# Fitting a helical minibinder to a single-stranded DNA-binding protein

The binder covered a surface of the target, a single-stranded DNA-binding protein from Bdellovibrionota, made of β-strands and their connecting loops. Aromatic rings, threonines and valines lay exposed there among many lysines and a few arginines. The binder was a helical miniprotein of 94 residues. None of these designs was made or assayed; all structures and outcomes were computed.

Target sequence (possibly one domain of the protein): MNQQEIIIYGRLGKNPVLRQTKKKKPFCTFTLAEQIQGEEKPRWHNIVMWEKESEHWAKTLRKGSAIFVRGRVSEKEFQKDTGELKQYREINADSIGIIQTL

Starting binder sequence: SKKEKEKERKKKVEEYVDRLLSVEGDSDEFQNIMEDVADKDYDQAFYEELIDSLEVEFKKHGREEDGKEAANFALMIANKLKDGDDDDDKKKKQ

Here is the predicted structure of the unmutated complex.
Amino acid sequence: MNQQEIIIYGRLGKNPVLRQTKKKKPFCTFTLAEQIQGEEKPRWHNIVMWEKESEHWAKTLRKGSAIFVRGRVSEKEFQKDTGELKQYREINADSIGIIQTL
Amino acid sequence: SKKEKEKERKKKVEEYVDRLLSVEGDSDEFQNIMEDVADKDYDQAFYEELIDSLEVEFKKHGREEDGKEAANFALMIANKLKDGDDDDDKKKKQ
Repeated sequence: MNQQEIIIYGRLGKNPVLRQTKKKKPFCTFTLAEQIQGEEKPRWHNIVMWEKESEHWAKTLRKGSAIFVRGRVSEKEFQKDTGELKQYREINADSIGIIQTL
Repeated sequence: SKKEKEKERKKKVEEYVDRLLSVEGDSDEFQNIMEDVADKDYDQAFYEELIDSLEVEFKKHGREEDGKEAANFALMIANKLKDGDDDDDKKKKQ
């Protein structure tokens, strides 16, 4: 089975958001702007972290933080009340490192 | 009342969509507005309505890809607030 690991270098556009699922599991999300060589516009990635890591990084990361993320791409589905399926993509972060601005 | 809550939800959704339409989709401000939505204590119903409005309104303005990007973020949040998404890395990773 293919596991898709991804490494992204980028910076945050806003402070991370810490919330809880319906089951009270903490998660932290933020978007990360990746500058791709040869592209005019950054590529934005939705990053999620869970549990203890979510609480730690929500306190540590700030708007403008330059980081790398090593994680795994998740292709997920959301079923609307109408039964319609919507697909979306997120990165589940395994490792985060703070880097100096380039 | 329920009617008042639904009216306020619709109004707030329209406000976010209008704000997002007022900025470029690749801008820091576009992402900041989306993250501001996540920072509020909105429920699943709010995000579902937001997703639908984003798709419709951005398509009307010829900005379907920007609408899809914003909807992707809203879908991520909505799914985690719904009963069916908890710790995805252990259970469904492919």

Each step made replacements in the best binder so far, called the reference, and was judged against it. Replacements were carried forward only when a variant became the new reference.

## Helix 4 and its neighbours along the strands

Step 1 was N72G+D87N+K93I. Binder N72, in helix 4, rested on target Y88 and hydrogen-bonded to the backbone of target R89. In the binder's tail, D87 grazed target K25 and K93 lay near target R72. Predicted binding was essentially unchanged, and the starting design stayed the reference. Glycine only brushed target N46 and Y88, and neither new tail residue held a contact. The asparagine's hydrogen bond seemed dispensable, unless the tail changes offset its loss.

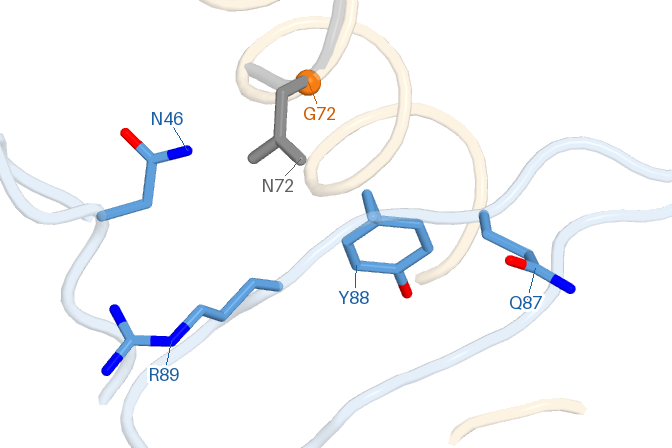
N72G beside target N46, Y88 and R89, with the old side chain gray, the new one orange and target residues blue. The close-ups each come from a single predicted structure, whose polar contacts are dashed; only those that persist from model to model count as bonds in the text.

Step 2, M76F, changed a helix 4 methionine lying across target T29, N46, Y88 and E90. Predicted affinity decreased. The ring kept those partners and added target V48, but in helix 2, binder E35 lost its hydrogen bonds to target T31 and binder Q31 left target W44. Fitting the rigid ring may have disturbed that neighbouring helix.

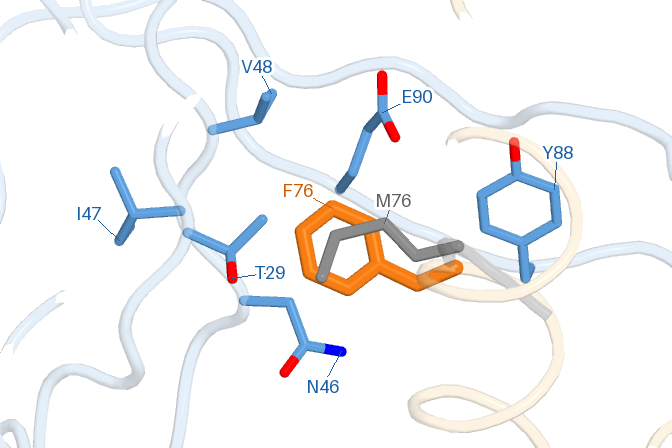
M76F among target T29, N46, V48, Y88 and E90.

In step 3, E48K reversed a charge in helix 3, where the glutamate touched target F78 and sat near the acidic target D81. The variant was a poorer predicted binder. Lysine still met target F78, but binder K82 lost that ring and binder D83 lost target K22. Any relief of repulsion was apparently outweighed.

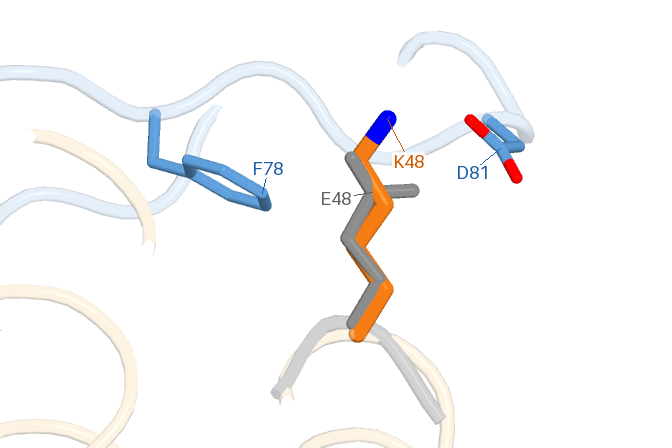
E48K near target F78 and D81.

Step 4, N72M, replaced the asparagine that met target Y88 and the R89 backbone. Predicted binding was much weaker. Methionine stayed against target Y88 without the hydrogen bond, while the binder shifted and lost contacts with target K41 and W44. Since glycine had also lacked that bond, the longer, nonpolar side chain was the likelier problem.

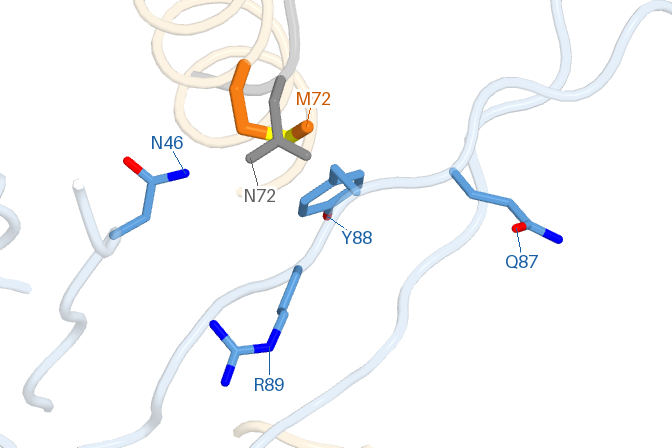
N72M with target N46, Q87, Y88 and R89.

## Helix 2 beside target K14 and T31

Step 5 combined E35R+A78K+D88E. Binder E35 lay against target K14 and hydrogen-bonded to both the side chain and backbone of target T31. Binder A78 touched target F78, and binder D88 skimmed target K76. The combination was computed to be strongly unfavorable. The binder moved, its R35 and K78 made only glancing contacts, and its E88 made none that lasted. Two long, positive side chains probably suited this basic surface poorly, though their effects were not separated.

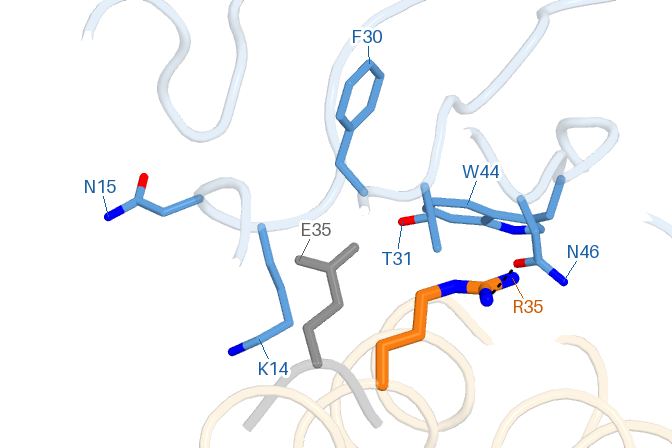
E35R near target K14, T31 and W44.

Step 6 was E35K+D36E+D52N+D88E. Besides binder E35 and D88, it altered D36, which grazed target K14, and D52, which formed a salt bridge with target K80. Predicted affinity decreased sharply. Binder K35 touched target K14 and V17 but made no bonds to T31. Binder N52 held target K80 by a hydrogen bond, and both new glutamates were disengaged. Lysine, like arginine, cannot accept hydrogen bonds as a carboxylate does, which may partly explain both position 35 results.

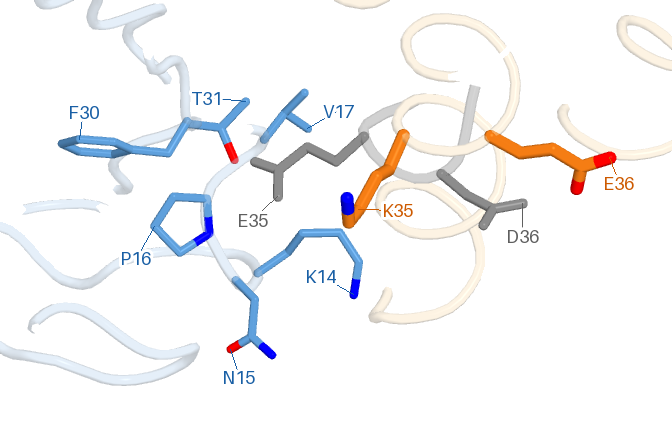
E35K and D36E alongside target K14, V17 and T31.

## The aromatic patch and its rim

Step 7 introduced S27T+M76F+N79H+D86E. Binder S27 brushed target W44, and M76 occupied the patch between target T29 and Y88. Binder N79 contacted target F78 and Y88, hydrogen-bonding to the latter and to the target E77 backbone, while binder D86 paired with target K23. Predicted binding was stronger, and this variant became the reference.

Binder T27 now rested on target W44, and F76 reached target V48. Binder H79 kept both rings and the bond to target Y88, while E86 merely grazed target K76. Binder E35 gave up its bonds to target T31 and joined binder D39 in salt bridges to target R19. Because M76F alone had been unfavorable, its companions presumably accommodated or outweighed it.

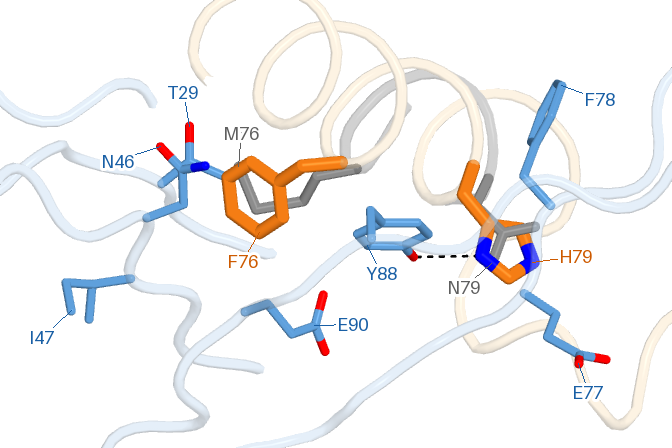
M76F and N79H against target T29, N46, F78, Y88 and E90.

Step 8 applied E48K to this reference, in which the glutamate touched target K80 and hydrogen-bonded to the target D81 backbone. The variant scored far below the reference. No reliable binding arrangement emerged, so its contacts could not be read. Adding positive charge near target K80 and binder K82 was a plausible cause.

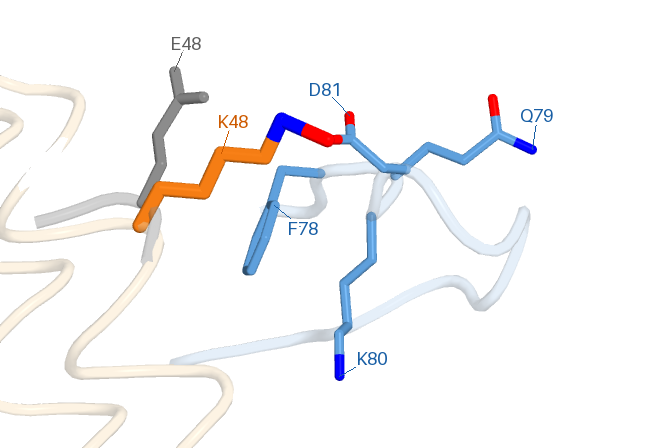
E48K beside target F78, Q79, K80 and D81.

Step 9, L81W, enlarged a helix 4 leucine that leaned on target F27. Predicted binding was far weaker. Tryptophan found no lasting partner, binder I77 left target T29, and hydrogen bonds to target Y88 and Q79 disappeared. The indole was probably too large for this edge of the interface.

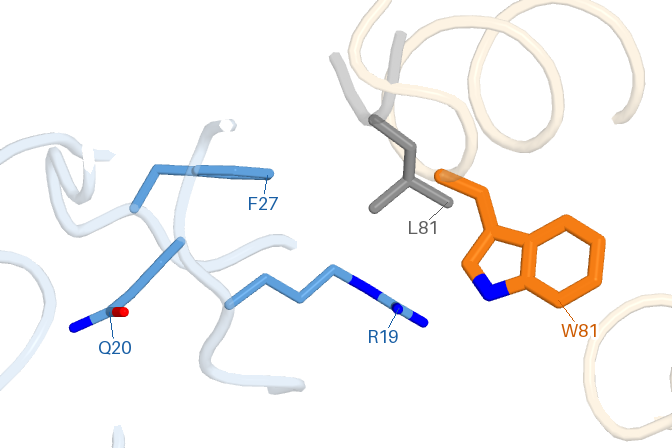
L81W near target R19, Q20 and F27.

In step 10, D52N+F73T+L75I changed the aspartate paired with target K80, the phenylalanine on target T31, and the leucine among target F78, K86 and Y88. The result was a much poorer predicted binder. Binder N52 traded the salt bridge for a hydrogen bond, T73 bonded to target N46, and I75 kept the leucine's partners. Losing a charge pair and an aromatic contact could both have contributed.

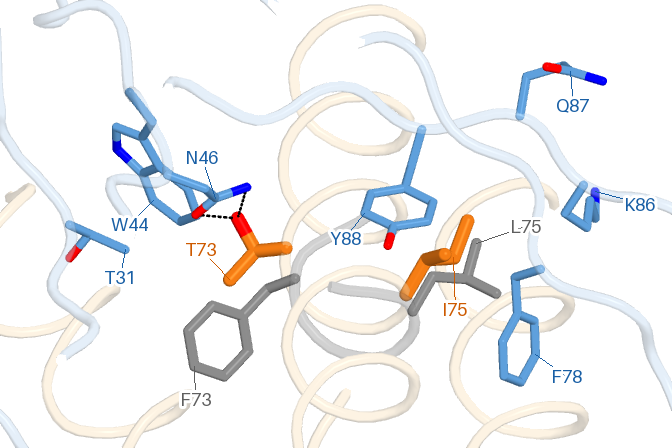
L75I and F73T with target T31, N46, F78, K86 and Y88.

Step 11 made L75I alone, at the same site beside target F78, K86 and Y88. Predicted affinity decreased, though less than with the triple replacement. Isoleucine touched the same residues, and contacts elsewhere were both gained and lost, leaving no clear explanation. Its β-branched shape may have fitted the helix less well.

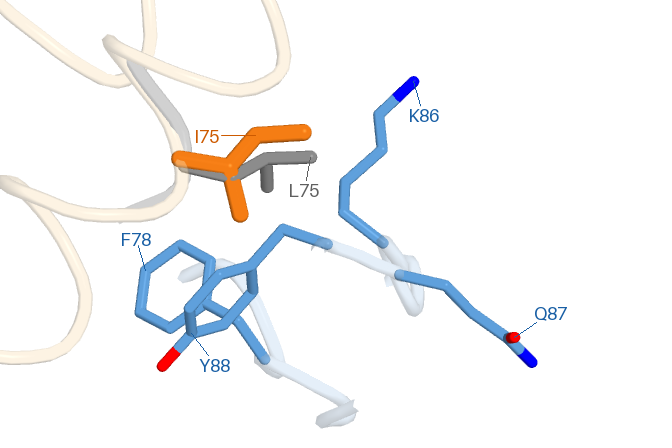
L75I among target F78, K86 and Y88.

## Helix 1 and the edge at target W44

Step 12, V17T, added a hydroxyl at a helix 1 position that had no persistent contact with the target. It was computed to be favorable and joined the reference. Threonine also stayed off the target, yet the backbone of binder D26 now bonded to target W44, and binder D28 met that ring and paired with target R11. The salt bridges from binder E35 and D39 to target R19 were lost. The effect seemed indirect, perhaps through a change in how the helices sat together.

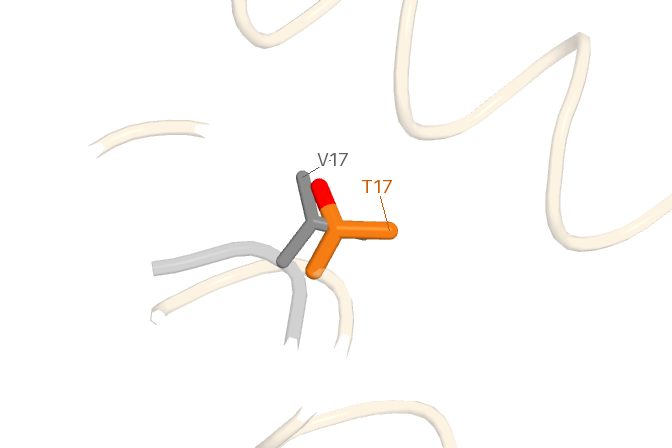
V17T in the binder, with no target residue near enough to draw.

## Across the helices and flanking loops

Step 13 was N32Q+L75M+F76Q+D83N. Binder N32 skimmed target G13 and K63, L75 and F76 both lay against target Y88 and nearby residues, and D83 touched target K22. Predicted binding was much weaker. Binder Q32 bonded to target K63, M75 kept the leucine's partners, and N83 disengaged. Binder Q76 bonded to target E90 but lost target N46, I47 and V48. The new hydrogen bonds apparently did not repay the lost packing, and the newly gained contacts at target R11 and W44 also vanished.

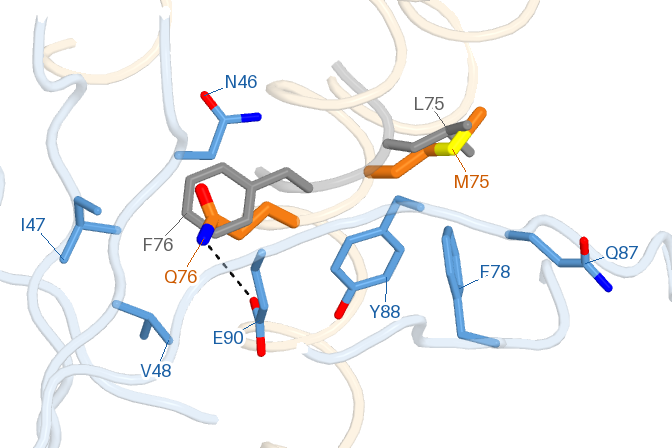
F76Q and L75M near target N46, V48, F78, Y88 and E90.

Step 14 made E48K where the glutamate now contacted target F78, K80 and D81, including the D81 backbone. Predicted affinity decreased steeply. The binder could not be placed with any certainty; as in step 8, crowded positive charges may have been responsible.

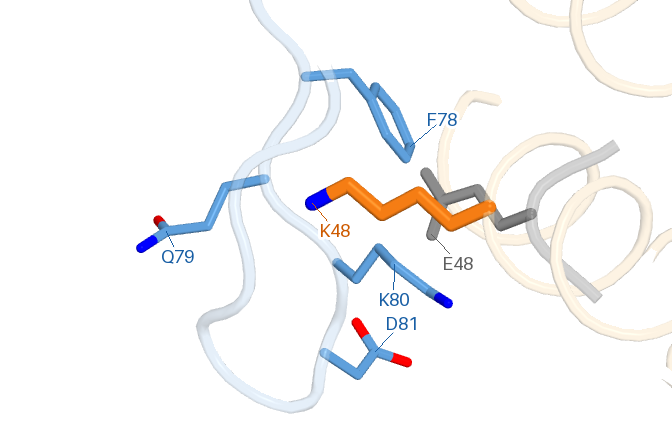
E48K facing the target segment from F78 to D81.

Step 15, D83P, altered the residue just after helix 4 that touched target K22. It was computed to be highly unfavorable. Proline kept that contact, but binder D26 and D28 lost their hold on target W44, and binder E35 lost its bond to target T31. Proline's restricted backbone, or the missing negative charge, may have changed how the whole binder sat.

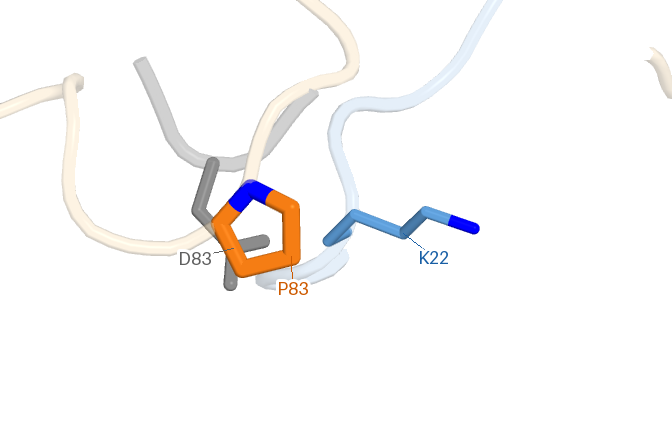
D83P next to target K22.

Step 16 combined Q31W+N72L+D83G+E86V. Binder Q31 lay on target T31 and W44, N72 met target Y88 and R89, D83 touched target K22, and E86 grazed target K23. The variant scored far below the reference. Its modelled placement was too uncertain to interpret. Leucine at binder position 72 echoed the earlier methionine, but no single replacement could be blamed.

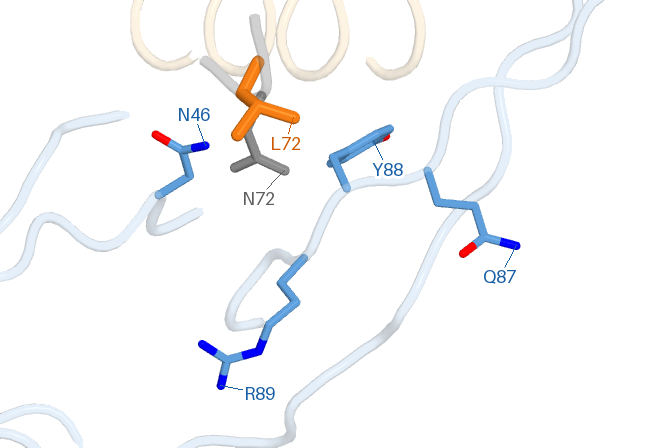
N72L beside target N46, Y88 and R89.

Step 17 was E35K+D52E+A78S+L81A. Binder E35 bonded to target T31, D52 paired with target K80, A78 touched target F78, and L81 rested on target R19. This was a far poorer predicted binder, with no dependable docked position. The result fitted the earlier charge reversals at position 35, although none had been made alone.

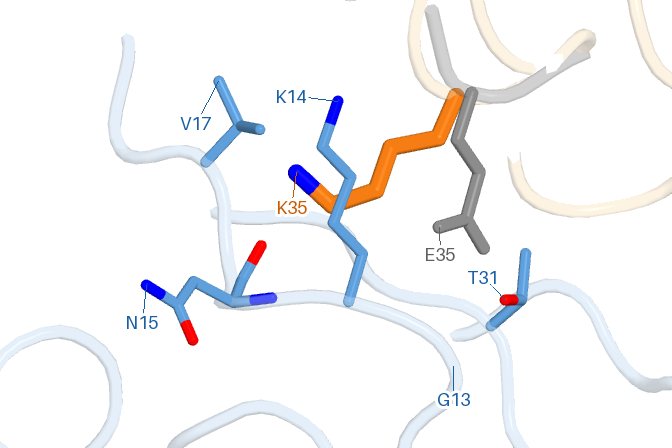
E35K near target K14, V17 and T31, with the variant superimposed on the reference's pose.

## The edges at target W44 and D81

Step 18 introduced D26G+E48K+K82A. Binder D26 touched target K41 and bonded through its backbone to target W44. Binder E48 and K82 both engaged the target segment from F78 to D81, with K82 forming a salt bridge to target D81. Predicted affinity increased, making this the reference.

Glycine kept the backbone bond, which needs no side chain, while binder K48 and A82 came away from the target. Binder D41 gained a salt bridge to target R19, and binder E55 gained one to target K80. Removing binder K82 may have made room for a positive charge at position 48, but neither K82A nor D26G was examined alone.

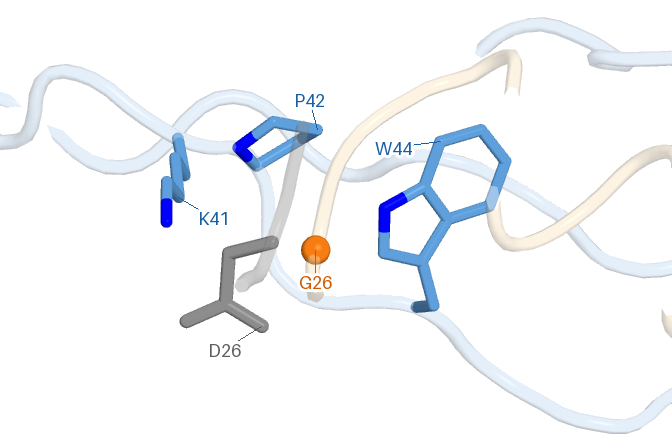
D26G beside target K41, P42 and W44.

Step 19, Q31N+E64K+K93N, shortened the glutamine resting on target W44 and changed two residues without regular target partners. Predicted binding was weaker. Binder N31 kept target W44 and added a hydrogen bond to target T31, while the other two stayed unengaged. These contacts did not explain the decline.

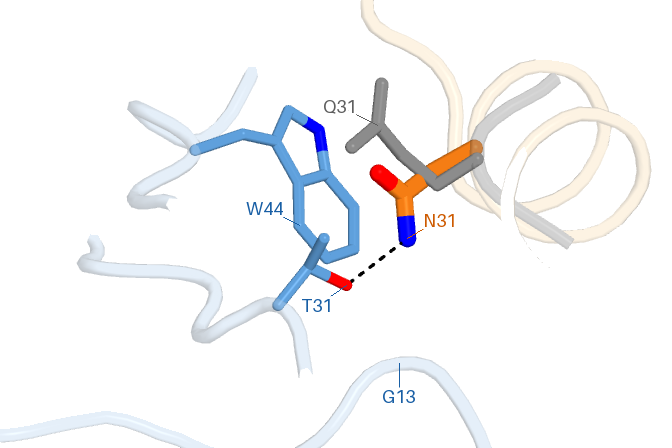
Q31N with target G13, T31 and W44.

## What this surface asks of a binder

The best design came from step 18 and was a far better predicted binder than the start, with a confidently modelled interface. It carried V17T+D26G+S27T+E48K+M76F+N79H+K82A+D86E.

Final binder sequence: SKKEKEKERKKKVEEYTDRLLSVEGGTDEFQNIMEDVADKDYDQAFYKELIDSLEVEFKKHGREEDGKEAANFALFIAHKLADGDEDDDKKKKQ

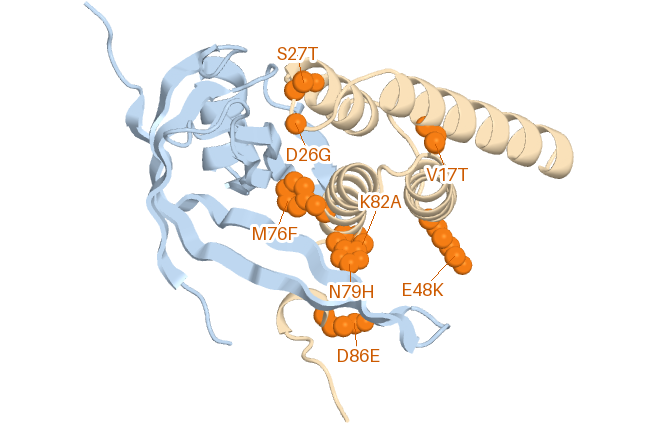
The final complex, with the target pale blue, the binder pale orange and side chains that differ from the start as orange spheres.

The predictions favored a helix 4 fitted closely to the strands: binder F73 on target T31, L75 and H79 on target Y88, F76 between target T29, V48 and Y88, and L81 on target R19 and F27. Binder K80, never varied, spanned target F27, V48 and W50 and paired with target E90. Leucine was preferred to isoleucine at binder position 75 and to tryptophan at 81, while phenylalanine at 76 was favored only in combination.

Around this core, the favored designs set acids against the basic rim: binder D28 at target R11, E35 at target K14 and T31, D41 at target R19, and D52 and E55 at target K80. The backbone of binder position 26 held target W44.

The predictions argued against large nonpolar residues at binder position 72, proline at 83 and, on evidence from combined replacements only, positive charge at 35 or polar residues at 73 and 76. Lysine at 48 was unfavorable except alongside D26G+K82A, so each replacement had to be judged in the context of the rest of the binder.